# Designing a minibinder against a bacterial putative pterin-4-alpha-carbinolamine dehydratase

This site asks a binder to cover exposed hydrophobic side chains while satisfying the charged groups beside them and the backbone of a strand. The target is a putative pterin-4-alpha-carbinolamine dehydratase from bacteria, and the binder has 74 residues. All structures and binding outcomes here are computed predictions, not experimental measurements.

Target sequence: MDDLPSEGTPMDDLASKKCQPCQGGVPPLEGEALRRLHTQLGNGWRIVDGHHLEKEYVFPDFREALAFVNRVGELAEAEGHHPDVYLAWGRVRLQIWTHKIDGLTESDFILAAKADRCR

Starting binder sequence: MSKMVVTPEQAEKIDQVNDAKDEAEGERLMRELFDLMERQAKEGKSTLIVPSKEEQEKDIKAHKAFVKKRKAAS

A model of the two together, with the target as the first chain:
Amino acid sequence: MDDLPSEGTPMDDLASKKCQPCQGGVPPLEGEALRRLHTQLGNGWRIVDGHHLEKEYVFPDFREALAFVNRVGELAEAEGHHPDVYLAWGRVRLQIWTHKIDGLTESDFILAAKADRCR
Amino acid sequence: MSKMVVTPEQAEKIDQVNDAKDEAEGERLMRELFDLMERQAKEGKSTLIVPSKEEQEKDIKAHKAFVKKRKAAS
Repeated sequence: MDDLPSEGTPMDDLASKKCQPCQGGVPPLEGEALRRLHTQLGNGWRIVDGHHLEKEYVFPDFREALAFVNRVGELAEAEGHHPDVYLAWGRVRLQIWTHKIDGLTESDFILAAKADRCR
Repeated sequence: MSKMVVTPEQAEKIDQVNDAKDEAEGERLMRELFDLMERQAKEGKSTLIVPSKEEQEKDIKAHKAFVKKRKAAS
């Protein structure tokens, strides 16, 4: 009956997607799938040991760093997916992975792209 | 029961650190903040990851430079 959408999402459109709950028992992303999502995400994120995404943001002072953390906290609640957050003088470091599988899923990349928009 | 990323007590201390009037006050407030963060993480009230002692000392030095620069500009 209804046609499926024929047009794909643009290459850098991760932030428009929704985080999906992780189904246990699936393996973490690796290999080409991981590389494709990393390229799509871009924007200075690093993959550490194939296990988690990491990015550090710099701010003029604590107050601005705190405001960013609060926006990320609201994002995490809305998506049901939560980063590890370091907050220090003028710096925020986010580490993102899916704890249920101890590794990376597409939702981690979606959350990272959305976190960049909290800046 | 739910954990917060940043507690109200931490946010208040952060404001005090941000507005510290001199280097000695700033250092005291920074150390109090890190102690509060460590305590509340241990108590399960906060999900912030507490920086290492080495990182804390670097942050205290960076904040001192900020306070010194702000004082010189006043």

Initially, the binder's first helix lies against target Phe62, Arg63 and Leu66, with its second helix helping to cover Phe62. A binder loop follows the target strand around Val85, and the third helix reaches target Trp89, Arg91 and Arg93. Every substitution is in the binder, and each mutant is made from and compared with the best design so far.

## 1. Glu55 and Ala62

Isoleucine in place of both Glu55 and Ala62 is predicted to weaken binding greatly. In the third helix, Glu55 forms a salt bridge with target Arg93, while Ala62 only grazes target Trp89. The mutant cannot be placed reliably on the target. Losing the charge pair is a plausible cause, though either substitution could contribute.

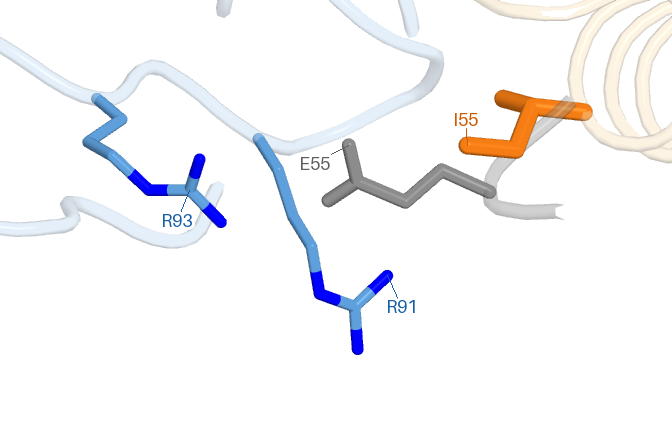
Isoleucine in place of Glu55 near target Arg91 and Arg93, with the old side chain gray, the new one orange and target residues blue. Dashes in these pictures mark polar contacts in a single prediction; a bond that most other predictions lack is treated as absent in the text.

## 2. Asn18 and Phe66

With histidine in place of Asn18 and valine in place of Phe66, computed binding goes down. From the first helix, Asn18 touches target Asp61 and Arg63 and hydrogen-bonds to the backbone of target Phe62. Histidine meets target Asp61 and Trp89 but lacks that bond. Valine still reaches Trp89 from the third helix, although its smaller surface may add to the loss.

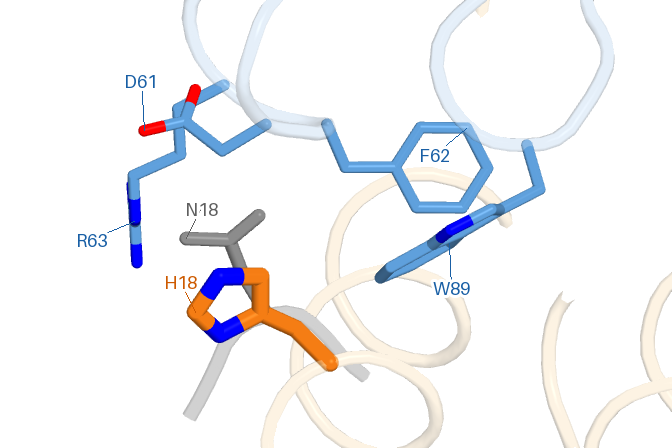
Histidine in place of Asn18, with target Asp61, Phe62, Arg63 and Trp89.

## 3. Leu48 and Glu55

Methionine in place of Leu48, with asparagine in place of Glu55, is predicted to be severely damaging. Loop residue Leu48 rests against target Val85 and Leu87. Methionine is more flexible, and neutral asparagine cannot replace the salt bridge to target Arg93. Either might matter, but there is no dependable model of the complex to inspect.

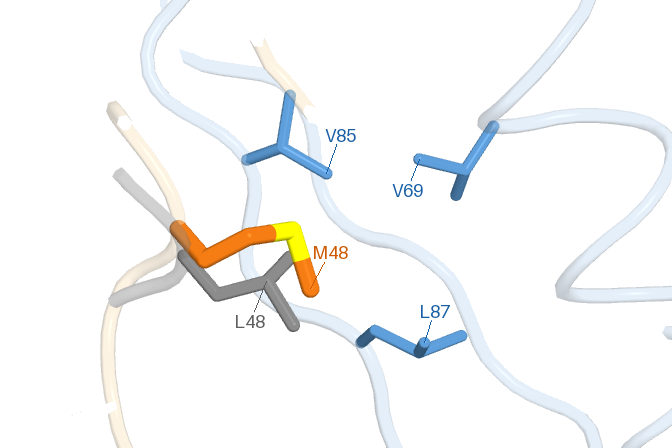
Methionine in place of Leu48, beside target Val69, Val85 and Leu87.

## 4. Val5 and Ile14

Alanine in place of Val5 and tryptophan in place of Ile14 give far lower predicted affinity. Val5, in the opening loop, contacts target Val69 and Val85, while Ile14, in the first helix, meets target Phe62 and Leu66. No convincing bound arrangement emerges, perhaps because alanine leaves a gap or tryptophan crowds the interface.

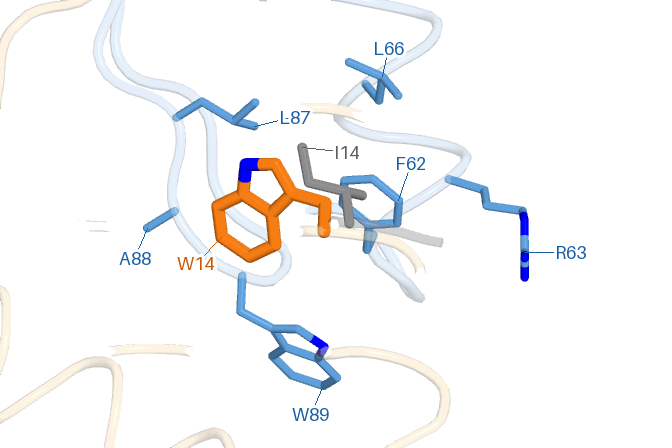
Tryptophan in place of Ile14, among target residues including Phe62, Leu66 and Leu87.

## 5. Asp15 and Asp19

Tyrosine in place of Asp15, together with glutamine in place of Asp19, is predicted to diminish binding sharply. These first-helix aspartates form salt bridges with target Arg63, and neither replacement is charged. The binder's position becomes uncertain, possibly because the arginine is left without an acidic partner.

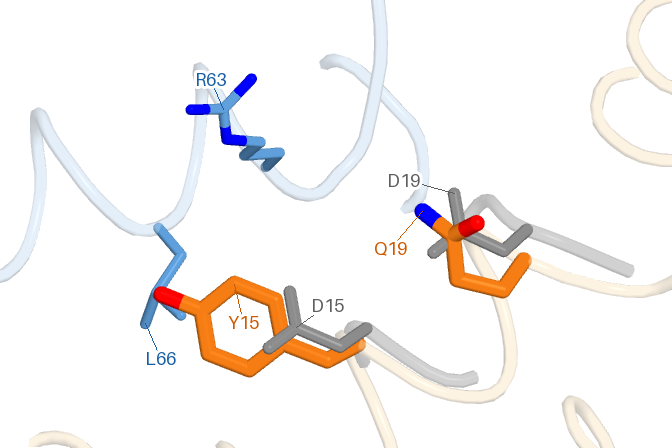
Tyrosine in place of Asp15 and glutamine in place of Asp19, near target Arg63 and Leu66.

## 6. Pro51 and Phe66

With arginine in place of Pro51 and isoleucine in place of Phe66, computed binding falls steeply. Pro51 only brushes target Leu87 and Ala88, but its ring may hold the binder loop in shape. Isoleucine also removes an aromatic partner for target Trp89. The mutant has no reliable docking, and the effects cannot be separated.

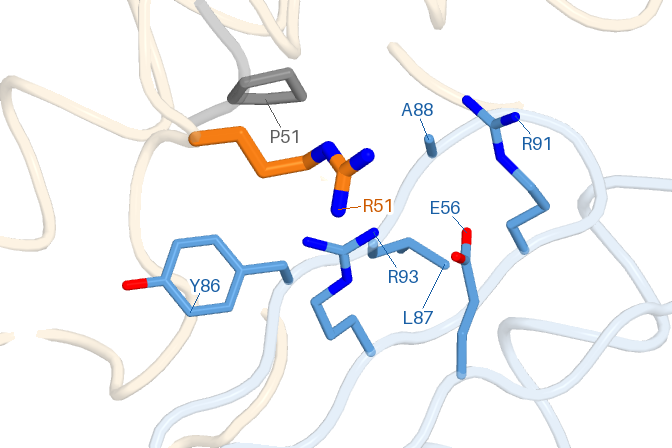
Arginine in place of Pro51, with target residues including Leu87, Ala88, Arg91 and Arg93.

## 7. Asp19 and His63

Asparagine in place of both Asp19 and His63 is predicted to weaken binding. The salt bridge from Asp19 to target Arg63 dwindles to a glancing contact, while the new Asn63 in the third helix still touches target Trp89. The missing charge is the more visible explanation, though poorer coverage of the tryptophan could contribute.

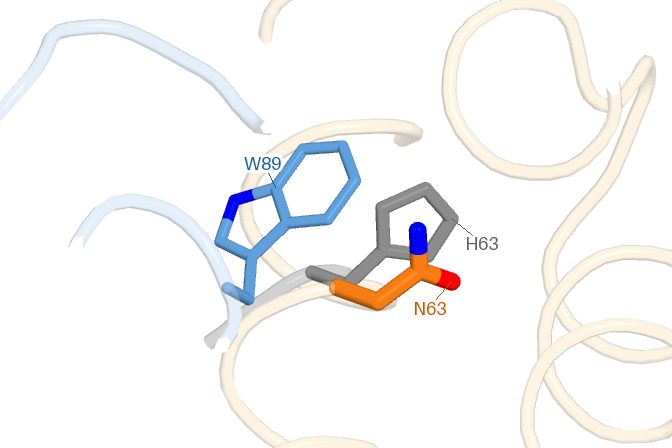
Asparagine in place of His63, beside target Trp89.

## 8. Ile14

Proline in place of Ile14 is predicted to be highly damaging. Proline lacks the backbone hydrogen that a helix uses for bonding, so it probably distorts the first helix as well as removing isoleucine's fit against target Phe62 and Leu66. The prediction settles on no trustworthy complex.

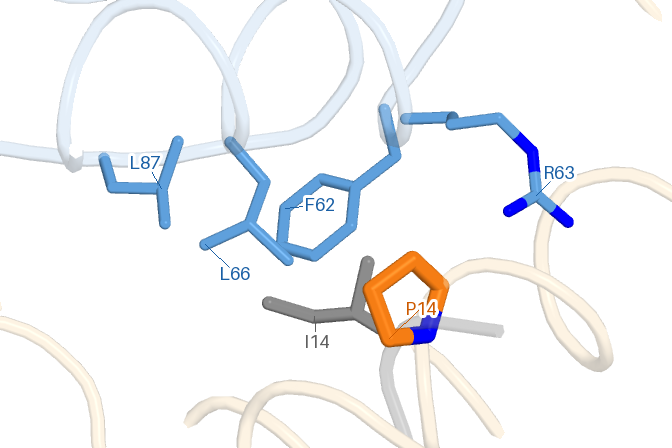
Proline in place of Ile14, with target Phe62, Arg63, Leu66 and Leu87.

## 9. Ile14 and Glu55

For leucine in place of Ile14 with arginine in place of Glu55, predicted affinity is much lower. Leucine changes the shape presented to target Phe62 and Leu66, and arginine puts a positive charge where an acid pairs with target Arg93. Repulsion is plausible, but the bound geometry is unresolved. The starting binder remains the best design so far.

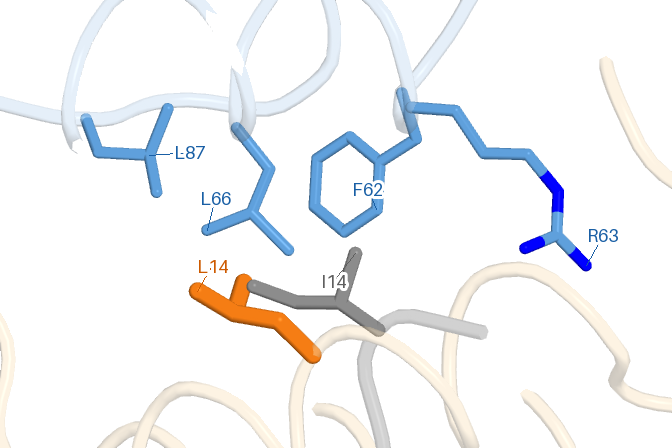
Leucine in place of Ile14, near target Phe62, Arg63, Leu66 and Leu87.

## 10. Asp15 and Lys58

Tyrosine in place of Asp15, with arginine in place of Lys58, is predicted to boost binding. Tyrosine gives up the salt bridge and instead lies against target Arg63 and Leu66, where a ring can cover nonpolar surface. Neither residue at binder position 58, in the third helix, contacts the target consistently, so tyrosine is the likelier contributor, though it is not isolated.

Unlike mutant 5, this one retains Asp19, which may be why it can afford the exchange. Both substitutions carry forward.

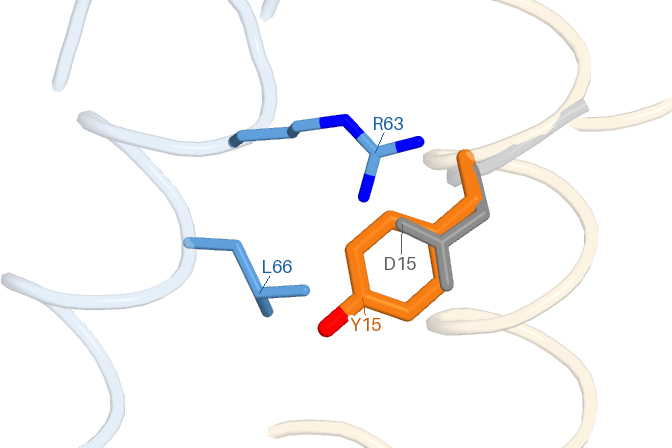
Tyrosine in place of Asp15, beside target Arg63 and Leu66.

## 11. Tyr15 and Val17

Glutamate in place of Tyr15 and alanine in place of Val17 send computed binding far down. Glutamate restores a salt bridge to target Arg63 but loses contact with target Leu66. Alanine, also in the first helix, still touches target Phe62 with a smaller side chain. The charge pair apparently cannot make up for the reduced hydrophobic coverage.

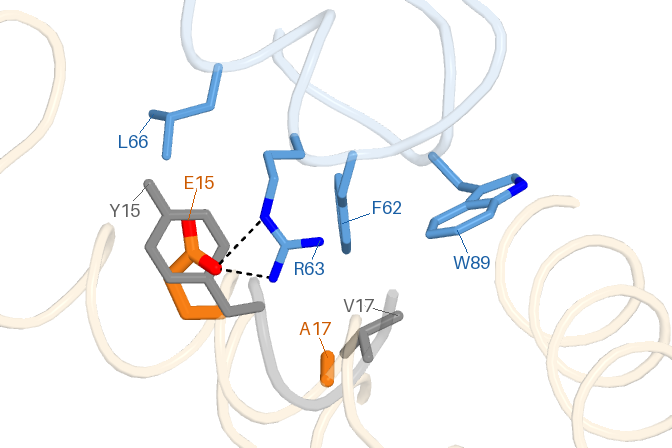
Glutamate in place of Tyr15 and alanine in place of Val17, with target Phe62, Arg63, Leu66 and Trp89.

## 12. Ile14

On its own, leucine in place of Ile14 is predicted to diminish binding. Leucine keeps target Phe62 and Leu66 and adds Leu87. Nearby, binder Asn18 gains a hydrogen bond to target Asp61 but loses its packing against Phe62. These contacts do not clearly explain the decline; isoleucine's branching close to the backbone may simply fit better.

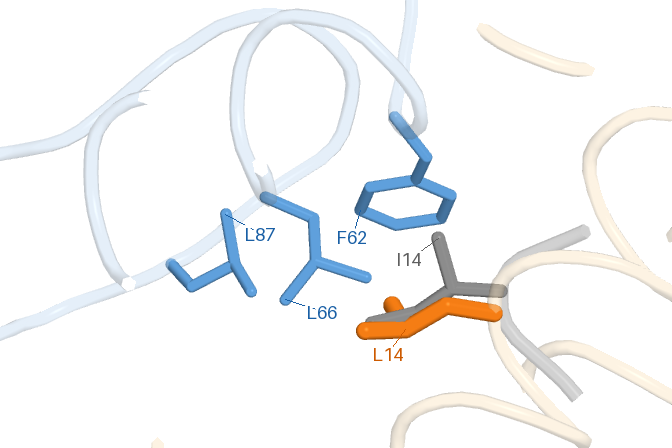
Leucine in place of Ile14, among target Phe62, Leu66 and Leu87.

## 13. Val6 and Asp59

Leucine in place of Val6, plus glutamate in place of Asp59, is predicted to weaken binding drastically. Loop residue Val6 touches target Leu66, while third-helix Asp59 contacts target Ala88 and forms a salt bridge with target Arg91. Each substitution preserves chemistry but adds length, and no credible complex results, suggesting tight spacing at one position or both.

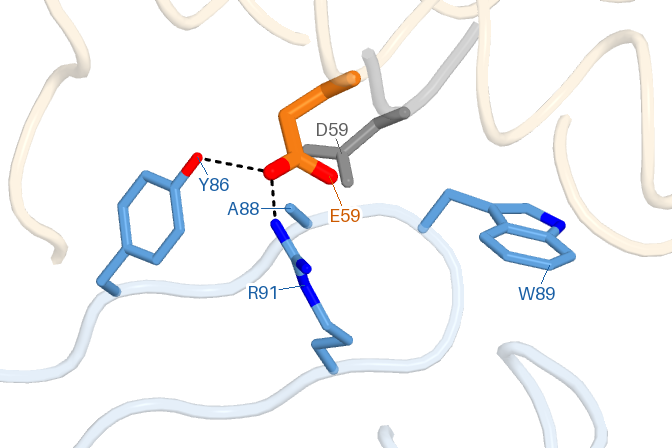
Glutamate in place of Asp59, near target Tyr86, Ala88, Trp89 and Arg91.

## 14. His63

Methionine in place of His63 is predicted to be advantageous. Both residues touch target Trp89, but methionine's flexible, sulfur-containing side chain may mould better to the indole ring.

The surroundings shift too. Binder Val17 now reaches Trp89, and binder Asn18 and Asp59 gain hydrogen bonds to the backbones of target Arg63 and Trp89, respectively. Met30, in the binder's second helix, leaves target Phe62. This mutant becomes the best design so far.

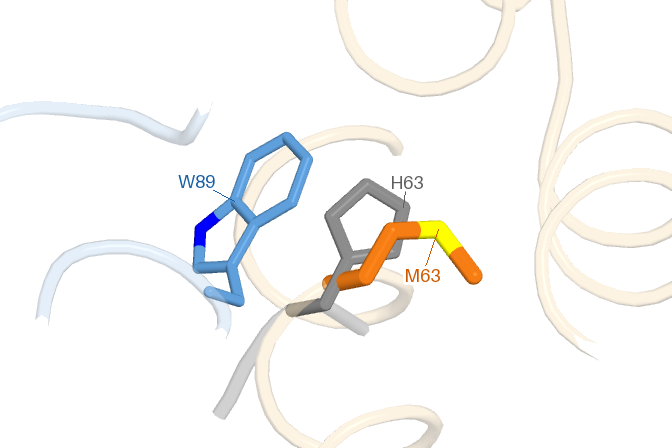
Methionine in place of His63, next to target Trp89.

## 15. Val5 and Phe66

With leucine in place of Val5 and tyrosine in place of Phe66, predicted affinity is higher. Their partners are unchanged: target Val69 and Val85 for leucine, and target Asp61 and Trp89 for tyrosine. Binder Met30 now touches Trp89, while binder Asp59 loses its hydrogen bond to that residue's backbone. The larger side chains may fill the space better, but neither can take sole credit. Both are kept.

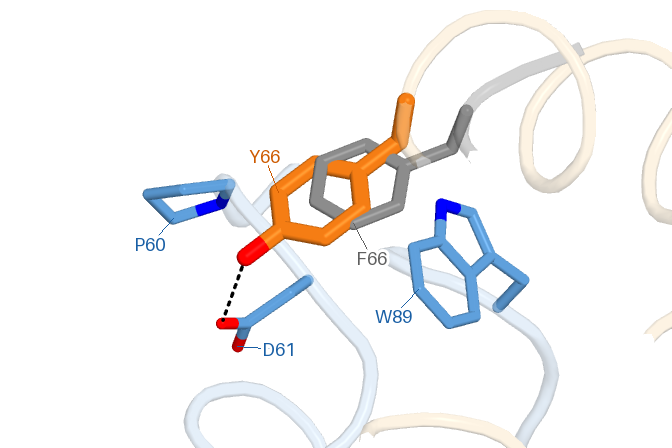
Tyrosine in place of Phe66, with target Pro60, Asp61 and Trp89.

## 16. Tyr15 and Leu48

Glutamate in place of Tyr15, with phenylalanine in place of Leu48, is predicted to be very damaging. Glutamate again trades contact with target Leu66 for a salt bridge to target Arg63. Phenylalanine retains target Val85 and Leu87, and binder Asn18 gains a hydrogen bond to target Asp61. The parallel with mutant 11 points toward the lost tyrosine, although phenylalanine's bulk may also cost something.

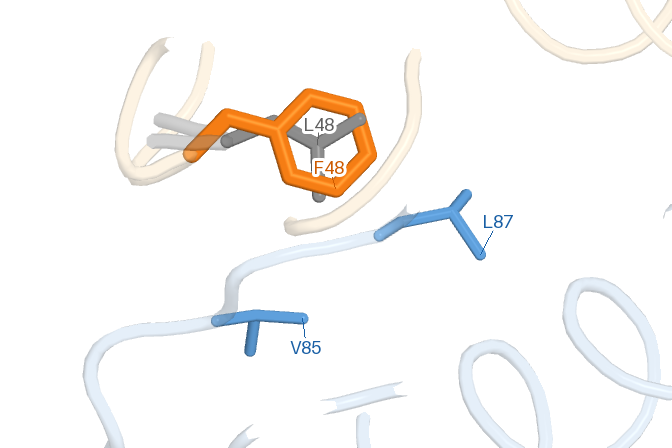
Phenylalanine in place of Leu48, beside target Val85 and Leu87.

## 17. Ile14

Valine in place of Ile14 is predicted to be tolerated, with binding about unchanged. It preserves the contacts with target Phe62 and Leu66. Valine shares isoleucine's beta branching and leucine does not, suggesting that shape matters more here than exact size. The best design so far keeps Ile14.

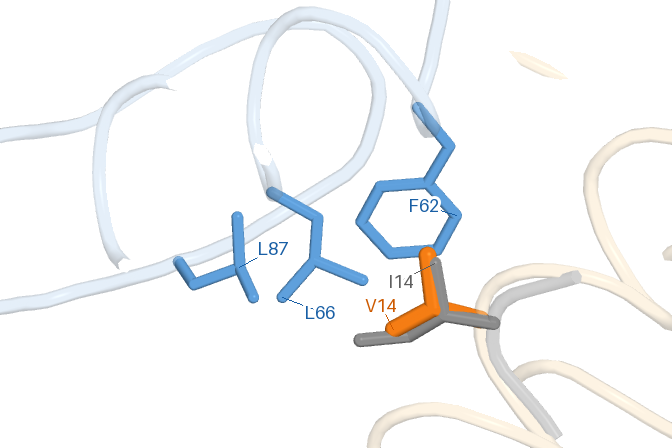
Valine in place of Ile14, near target Phe62, Leu66 and Leu87.

## 18. Val17 and Ile49

Isoleucine in place of Val17 and leucine in place of Ile49 leave computed binding roughly level. Ile17 still meets target Phe62 and Trp89. In the loop, Leu49 keeps target Asp84, Val85 and Tyr86, along with the backbone-to-backbone hydrogen bond to Val85, which may explain the tolerance. Binder Arg58 approaches the like-charged target Arg91, and binder Met30 loses Trp89. Neither substitution is adopted.

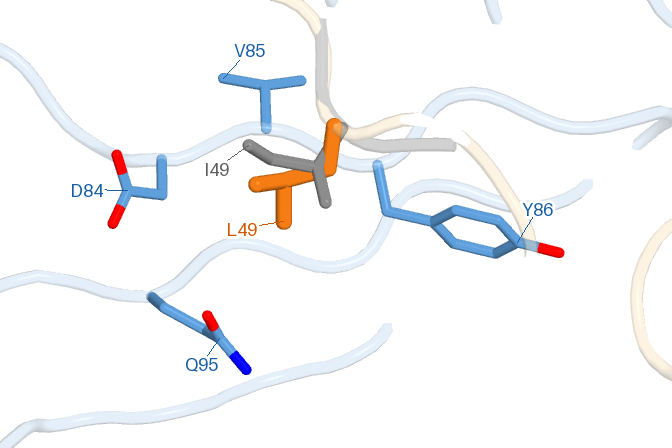
Leucine in place of Ile49, with target Asp84, Val85, Tyr86 and Gln95.

## The resulting design

Mutant 15 is the overall best, with far stronger predicted binding than the start. It carries Leu5, Tyr15, Arg58, Met63 and Tyr66.

Final binder sequence: MSKMLVTPEQAEKIYQVNDAKDEAEGERLMRELFDLMERQAKEGKSTLIVPSKEEQERDIKAMKAYVKKRKAAS

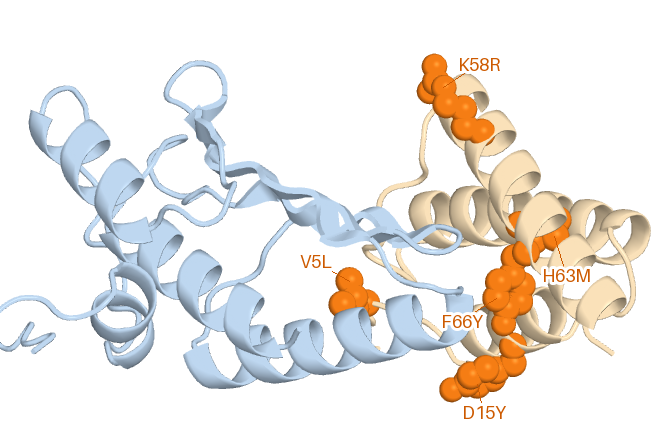
The final complex, with the target pale blue, the binder pale orange and side chains that differ from the start as orange spheres.

## What this target wants

Around target Phe62, Arg63 and Leu66, the predictions favor a binder with isoleucine or valine at 14, tyrosine at 15, and valine or isoleucine at 17. Beside these, they favor Asn18 for hydrogen bonds to the target backbone and Asp19 to pair with the arginine.

Along the target strand, the favored binder has aliphatic residues at 5, 48 and 49, with backbone pairing to target Val85. Its Glu55 and Asp59 answer target Arg91 and Arg93, while methionine at 63 and an aromatic ring at 66 cover target Trp89.

The predictions argue most directly against proline or leucine at binder position 14. Less certainly, because the evidence comes from paired substitutions, they disfavor tryptophan at 14, glutamate at 15, replacing Leu48 or Pro51, lengthening Val6 and Asp59 together, and removing the acids at 19 or 55.